# Mutations in a minibinder against a bacterial four-helix bundle protein

The target is a four-helix bundle protein from bacteria.

Target sequence: MANRFESLKVYKKAHQFVIKIYKITKTFPQHETYGLISQIRRASVSIVANIIEGNARNHKKEFIQFLYLSNGSLEEVKYYLILSTDLGYISKSTYDNLQMDAEEISKMLNSLIKYWKLKS

Starting binder sequence: DDDPNTERGRFLKFWRTILRLRRSEVPAYLRSQGIYLSPEELDELLDFWEGLVDHFYAHGDSFVAPRR

A model of the two together, with the target as the first chain:
């Protein structure tokens, strides 16, 4: 009961995170439009899309599966943030803040997965 | 709790509705939901919204389909 509500909390955090990704990638070099910009935005959107789809499913196994897919997309974004920093596209400060956001979302996803597994 | 009036039900109704709209219809729908955005915020949301539409379309998921 309470933990479908928690998936809405993680959705809200993930949504805000993706908006930040779209905002910061506006300043990336134009030659990255179909490279890093496209890839990090695609991976970011997948975090949220998988949370939405998981919530639309009526079966616990499917819900858990989509939460795992969301967490996998989040790990992909974490790598792209490292790369963006190493290439000089974002400052260390911006990187640190976004990594903190990503880690919080990851903890929330993992907590949901653990909870729903115990209910099976 | 599968009651469509629960927070989960309202969440799903919102996304199923907005993802089926045309881009031009999204701003009016957001306002109807009490969501008021600056022009910059709206542009960012619409870009994100299109990313979501592309995701669901590309994965063949029938959860929603964009309007043509």
């Amino acid at each position: 009961m309470a933990n479908r509500f928690e998936s809405l909390k993680v959705y809200k955090k993930a949504h805000q995170f993706v908006i930040k990704i779209y905002k910061i990638t506006k300043t990336f070099p134009q030659h990255e439009t179909y490279g890093l910009i496209s890839q990090i935005r695609r991976a970011s959107v997948s975090i949220v899309a998988n949370i939405i789809e998981g919530n639309a499913r009526n079966h616990k196994k499917e819900f858990i599966q989509f939460l795992y897919l969301s967490n996998g997309s989040l790990e992909e974004v974490k790598y792209y943030l490292i790369l963006s920093t190493d290439l000089g596209y974002i400052s260390k400060s911006t990187y640190d803040n976004l990594q903190m956001d990503a880690e919080e979302i990851s903890k929330m996803l993992n907590s949901l997965i653990k909870y729903w597994k115990l209910k099976s | 709790d599968d009651d469509p009036n629960t927070e989960r039900g309202r969440f799903l109704k919102f996304w199923r509705t907005i993802l089926r709209l045309r881009r031009s219809e999204v701003p009016a729908y957001l306002r109807s939901q009490g969501i008021y955005l600056s022009p910059e915020e709206l542009d960012e949301l619409l870009d994100f919204w299109e990313g979501l539409v592309d995701h669901f379309y590309a994965h063949g998921d029938s959860f929603v389909a964009p309007r043509r």

All structures and outcomes described here are computed predictions that have not been verified by measurement.

## Step 1: D47K

Asp47, in helix 3 of the binder, rests against target Tyr22. Carrying D47K, the design probably binds more weakly than the parent sequence, which is retained. The variant cannot be placed reliably on the target, so the contacts of Lys47 are unknown. One possible cause is repulsion between the new positive charge and nearby target Lys26 and Arg41.

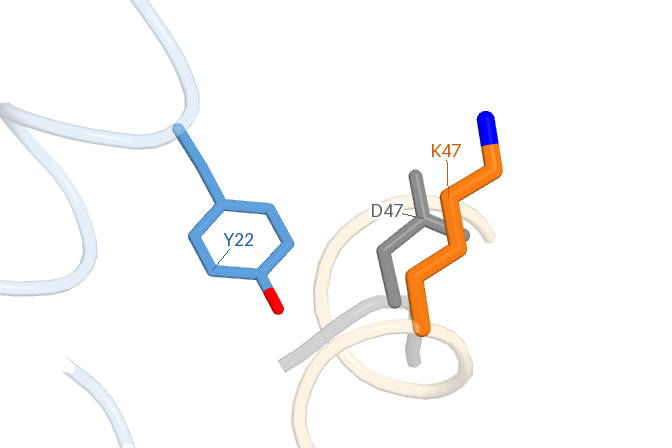
D47K beside target Tyr22, with the old side chain in gray, the new one in orange and the target in blue. Here and below, any dashes link polar atoms that lie close in one sampled model; only those that persist from model to model count as bonds in the text.

## Step 2: F11L

Phe11, in binder helix 1, packs against target Leu8, Tyr11 and Ile52. The F11L variant has about the same predicted affinity as the parent sequence, and Phe11 stays. Leucine reaches only target Tyr11, and several contacts elsewhere lapse, including the salt bridge from binder Glu44 to target Lys23. The contacts do not explain why these losses cost so little.

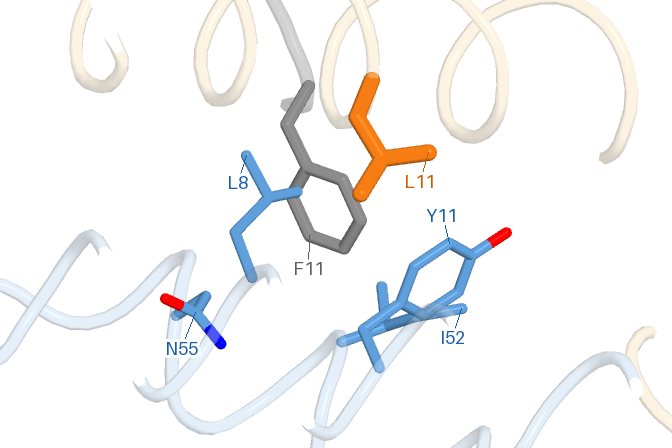
F11L with target Leu8, Tyr11, Ile52 and Asn55.

## Step 3: R8N

Arg8, in binder helix 1, lies against the similarly charged target Arg4 and hydrogen-bonds to the backbone of target Asn55. Once R8N is made, the modelled interaction is strengthened, and the mutation enters the parent sequence. Asn8 keeps both the packing and the hydrogen bond. The gain probably comes from removing charge repulsion while retaining a polar group that can reach the target backbone.

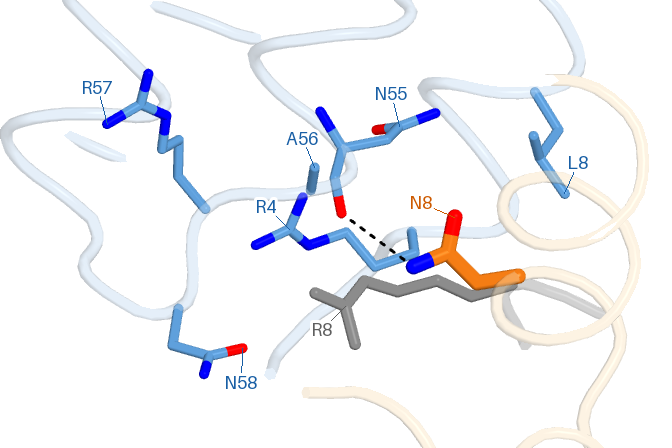
R8N with target Arg4, Leu8 and Asn55 through Asn58.

## Step 4: D61S

Asp61, in a binder loop, forms a salt bridge with target Arg57 but also presses against the negatively charged target Glu53. With D61S, the design is likely a far better binder than the parent sequence, and the mutation is carried forward. Ser61 hydrogen-bonds to target Glu53, while binder Asn8 gains a further hydrogen bond to target Asn55. Replacing a repulsive carboxylate with a hydroxyl donor appears to outweigh the lost salt bridge.

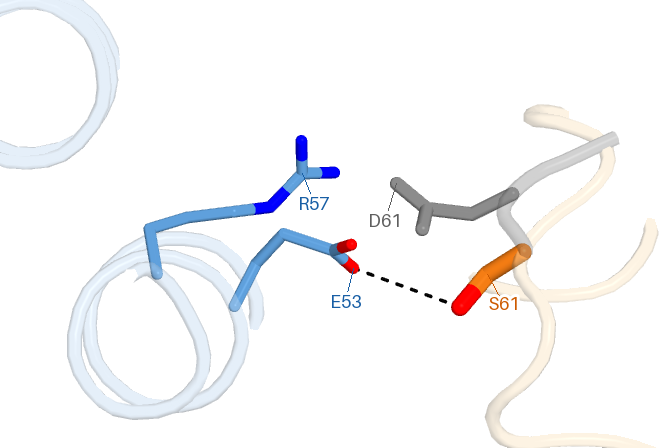
D61S with target Glu53 and Arg57.

## Step 5: E44I

Glu44, in binder helix 3, lies along target Lys23 and forms a salt bridge with it. Calculations indicate that E44I favors complex formation, so it joins R8N and D61S in the parent sequence. Ile44 gives up the salt bridge but touches both target Ile19 and Lys23, and binder Asp1 now meets target Met1. Covering Ile19 and the hydrocarbon stem of the lysine may be worth more than an ion pair that competes with water.

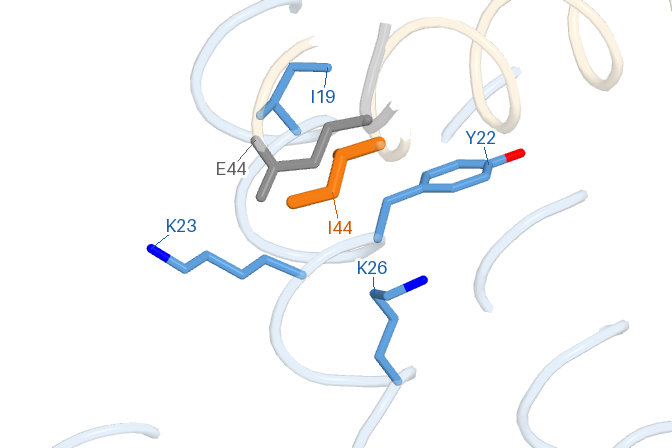
E44I with target Ile19, Tyr22, Lys23 and Lys26.

## Step 6: F48I

Phe48, in binder helix 3, sits among target His15, Val18, Ile19, Tyr22, Val45 and Val48. With F48I, the design probably binds no differently from the parent sequence, which keeps Phe48. Isoleucine touches only target Val18, Ile19 and Tyr22, and binder Asp43 loses its salt bridge to target Lys26. New packing, from binder Glu7 to target Phe5 and from binder Phe56 to target Glu53, may offset the smaller footprint.

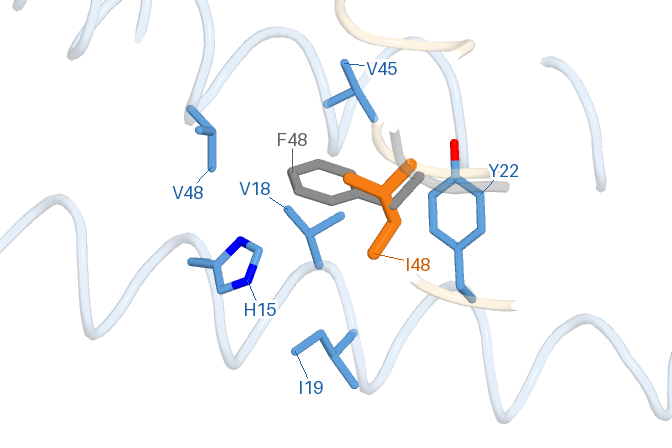
F48I with target His15, Val18, Ile19, Tyr22, Val45 and Val48.

## Step 7: L52K

Leu52, in binder helix 3, contacts target Val45 and Ala49. The L52K variant shows a large loss of predicted affinity relative to the parent sequence and is discarded. No dependable bound arrangement emerges for it. Lysine would presumably have to shed water to lie on this nonpolar surface, where neither valine nor alanine can compensate for its charge.

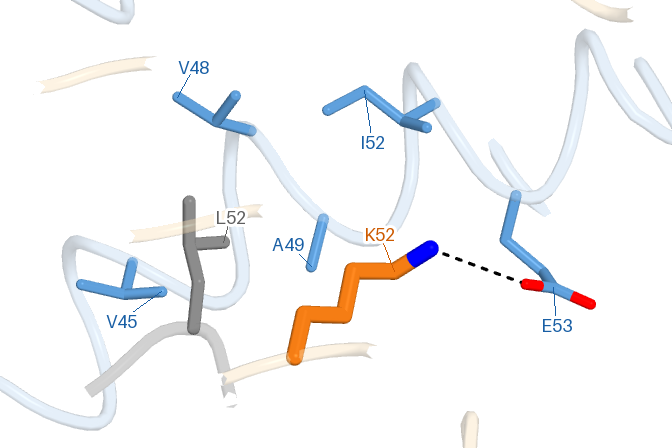
L52K with target Val45, Val48, Ala49, Ile52 and Glu53.

## Step 8: L12V

Leu12, in binder helix 1, lies against target Asn55 and Ala56. After L12V, the predicted interaction remains at the level of the parent sequence, which is unchanged. Val12 touches the same residues, and binder Phe56 gains contact with target Glu53. A shorter aliphatic side chain seems sufficient to cover this patch.

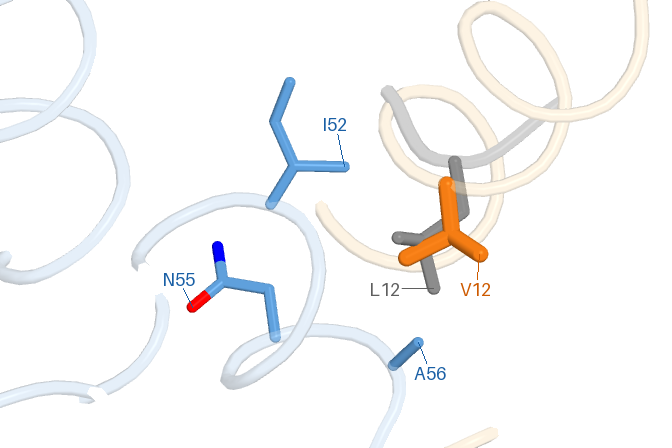
L12V with target Ile52, Asn55 and Ala56.

## Step 9: I44D

Ile44, in binder helix 3, covers target Ile19 and Lys23. I44D likely makes a poorer binder than the parent sequence, so isoleucine remains. Asp44 forms salt bridges with target Lys23 and Lys26 but leaves Ile19, and binder Phe48 loses contact with target Tyr22. As the comparison with glutamate also suggests, nonpolar packing seems to serve this position better than charge pairing.

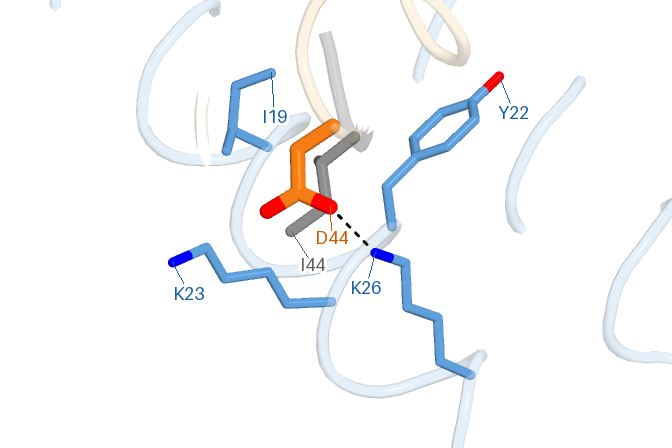
I44D with target Ile19, Tyr22, Lys23 and Lys26.

## Step 10: L12F

This mutation puts an aromatic ring in place of binder Leu12, which contacts target Asn55 and Ala56. Calculations indicate that L12F strongly disfavors complex formation, and the parent sequence is kept. Phe12 touches only target Ala56. Binder Asn8 loses the hydrogen bond to target Asn55 gained in step 4, and binder Asp1 leaves target Met1. Since leucine and valine both fit, the ring is probably too bulky for this close approach to the target helix.

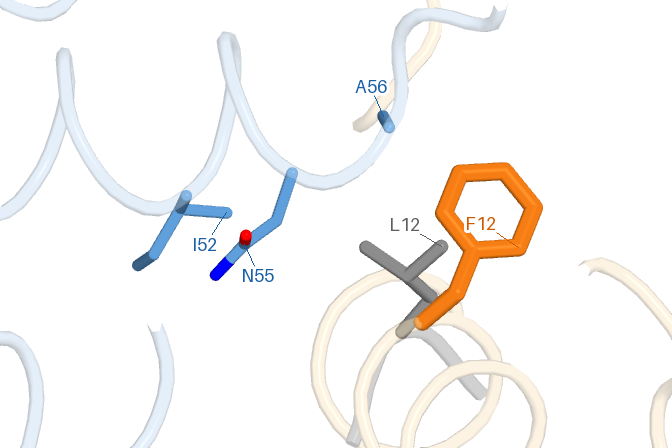
L12F with target Ile52, Asn55 and Ala56.

## Step 11: Y36H

Tyr36 lies in a binder loop and makes no persistent contact with the target. Carrying Y36H, the design probably binds as well as the parent sequence, and the mutation is not adopted. His36 also stays clear of the target, which plausibly accounts for the result. The contact between binder Asp1 and target Met1 disappears without evident cost.

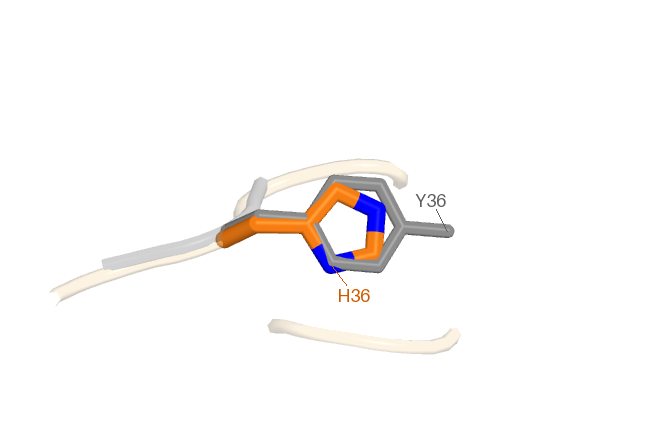
Y36H, with no target residue near enough to be drawn.

## Step 12: D47E

Binder Asp47, which leans on target Tyr22 from helix 3, is lengthened by a methylene group. The D47E variant is predicted to match the parent sequence in affinity, and Asp47 stays. Glu47 keeps the tyrosine contact and adds salt bridges to target Lys26 and Arg41, while binder Asp1 loses target Met1. Such ion pairs may barely repay the cost of displacing water, although these basic neighbors fit with the weaker binding predicted for lysine here.

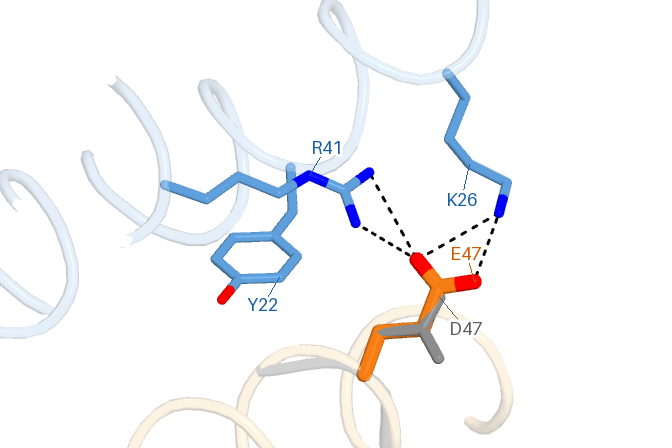
D47E with target Tyr22, Lys26 and Arg41.

## Step 13: F11W

In the current parent sequence, Phe11 of helix 1 contacts target Leu8, Tyr11, Ile52 and Asn55. Once F11W is made, the modelled interaction is weakened, and the mutation is dropped. Trp11 touches the same residues, but binder Asn8 loses its hydrogen bond to the backbone of target Asn55, and binder Asp1 parts from target Met1. Given that the smaller leucine is tolerated, the larger indole may push helix 1 out of position.

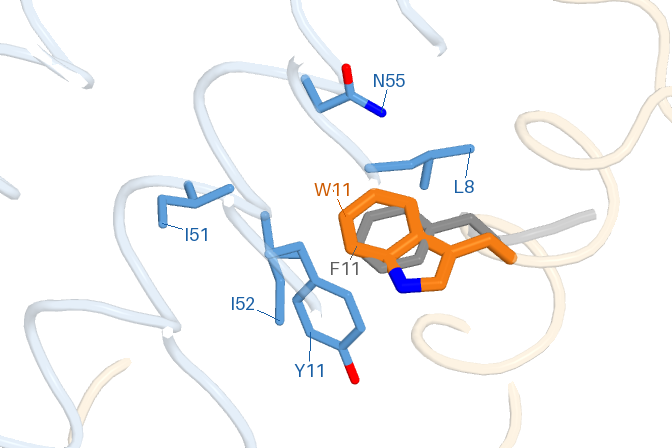
F11W with target Leu8, Tyr11, Ile51, Ile52 and Asn55.

## Step 14: H55Y

His55, in binder helix 3, sits against target Ser46 and Ala49. With H55Y, binding is likely on par with that of the parent sequence, which retains histidine. Tyr55 keeps these contacts, extends to target Val45 and hydrogen-bonds to target Ser46 and Asn50. The added interactions bring no clear benefit, perhaps because the hydrogen bonds merely replace those made with water.

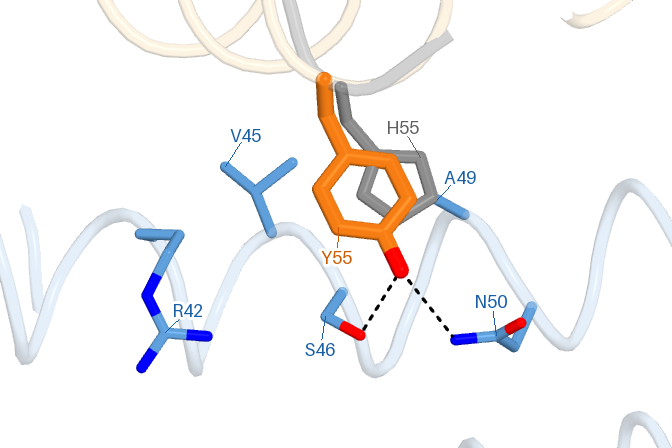
H55Y with target Arg42, Val45, Ser46, Ala49 and Asn50.

## Step 15: I44V

Binder Ile44, in contact with target Ile19 and Lys23, is shortened by a carbon. Calculations indicate that I44V is neutral toward complex formation, and the parent sequence stands. Val44 maintains both contacts, although binder Asp1 no longer meets target Met1. This supports the inference that position 44 benefits from a nonpolar group on target Ile19, with some latitude in size.

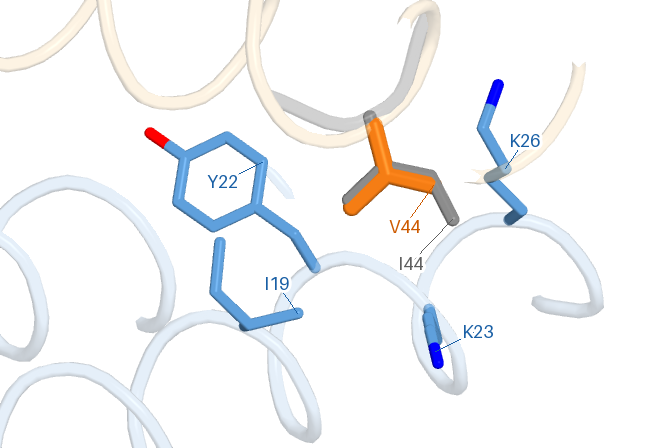
I44V with target Ile19, Tyr22, Lys23 and Lys26.

## Step 16: F63L

Phe63, in a binder loop, lies across target Ile52, Glu53 and Ala56. Bearing F63L, the design is probably neither a stronger nor a weaker binder than the parent sequence, so Phe63 is kept. Leu63 touches only target Glu53, and binder Asn8 loses a hydrogen bond to target Asn55. The contacts do not account for this tolerance, but the result suggests that losing the same bond cannot alone explain the effect of L12F.

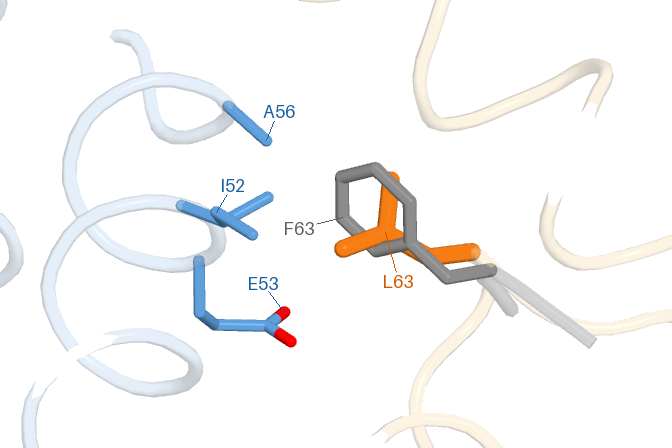
F63L with target Ile52, Glu53 and Ala56.

## The design with R8N, E44I and D61S

The best design overall is the parent sequence established in step 5. It combines R8N, E44I and D61S, has a confidently modelled interface and is predicted to bind far better than the starting sequence.

Final binder sequence: DDDPNTENGRFLKFWRTILRLRRSEVPAYLRSQGIYLSPEELDILLDFWEGLVDHFYAHGSSFVAPRR

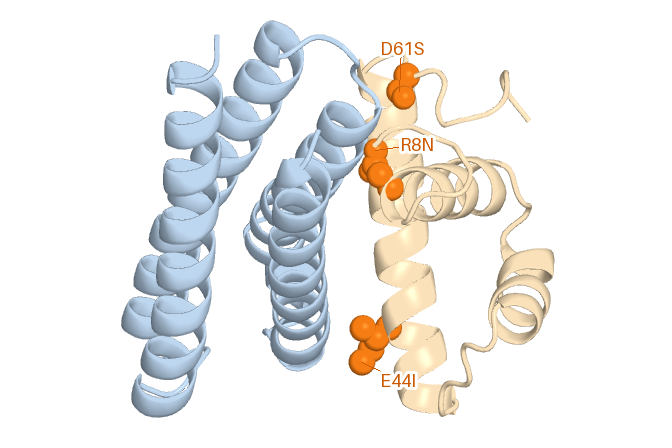
The whole final complex, with the target in pale blue, the binder in pale orange and the side chains changed by R8N, E44I and D61S as orange spheres.

## What the predictions favor

The predictions favor a nonpolar core built from binder helices 1 and 3. Binder Phe11 and Trp15 meet target Tyr11 and Ile52, while binder Phe48, Leu52 and Phe56 together cover target Val18, Ile19, Val45, Ala49 and Ile52. Binder Trp15 and Phe56 are never mutated, so their roles rest on contacts alone. Smaller nonpolar side chains are tolerated individually at binder positions 11, 12, 48 and 63, as is tyrosine at 55.

Around this core, predicted binding benefits from neutral polar residues where like charges would otherwise meet: asparagine at binder position 8, beside target Arg4, and especially serine at 61, beside target Glu53. Binder position 44 does best with isoleucine or valine against target Ile19, and position 47 with an acidic residue near target Lys26 and Arg41.

In the binder, the predictions disfavor lysine at 52 and phenylalanine at 12 most strongly, followed by tryptophan at 11, lysine at 47 and acidic residues at 44. Additional salt bridges or hydrogen bonds do not reliably raise predicted affinity; the gains accompany relief of charge repulsion and better coverage of nonpolar surface.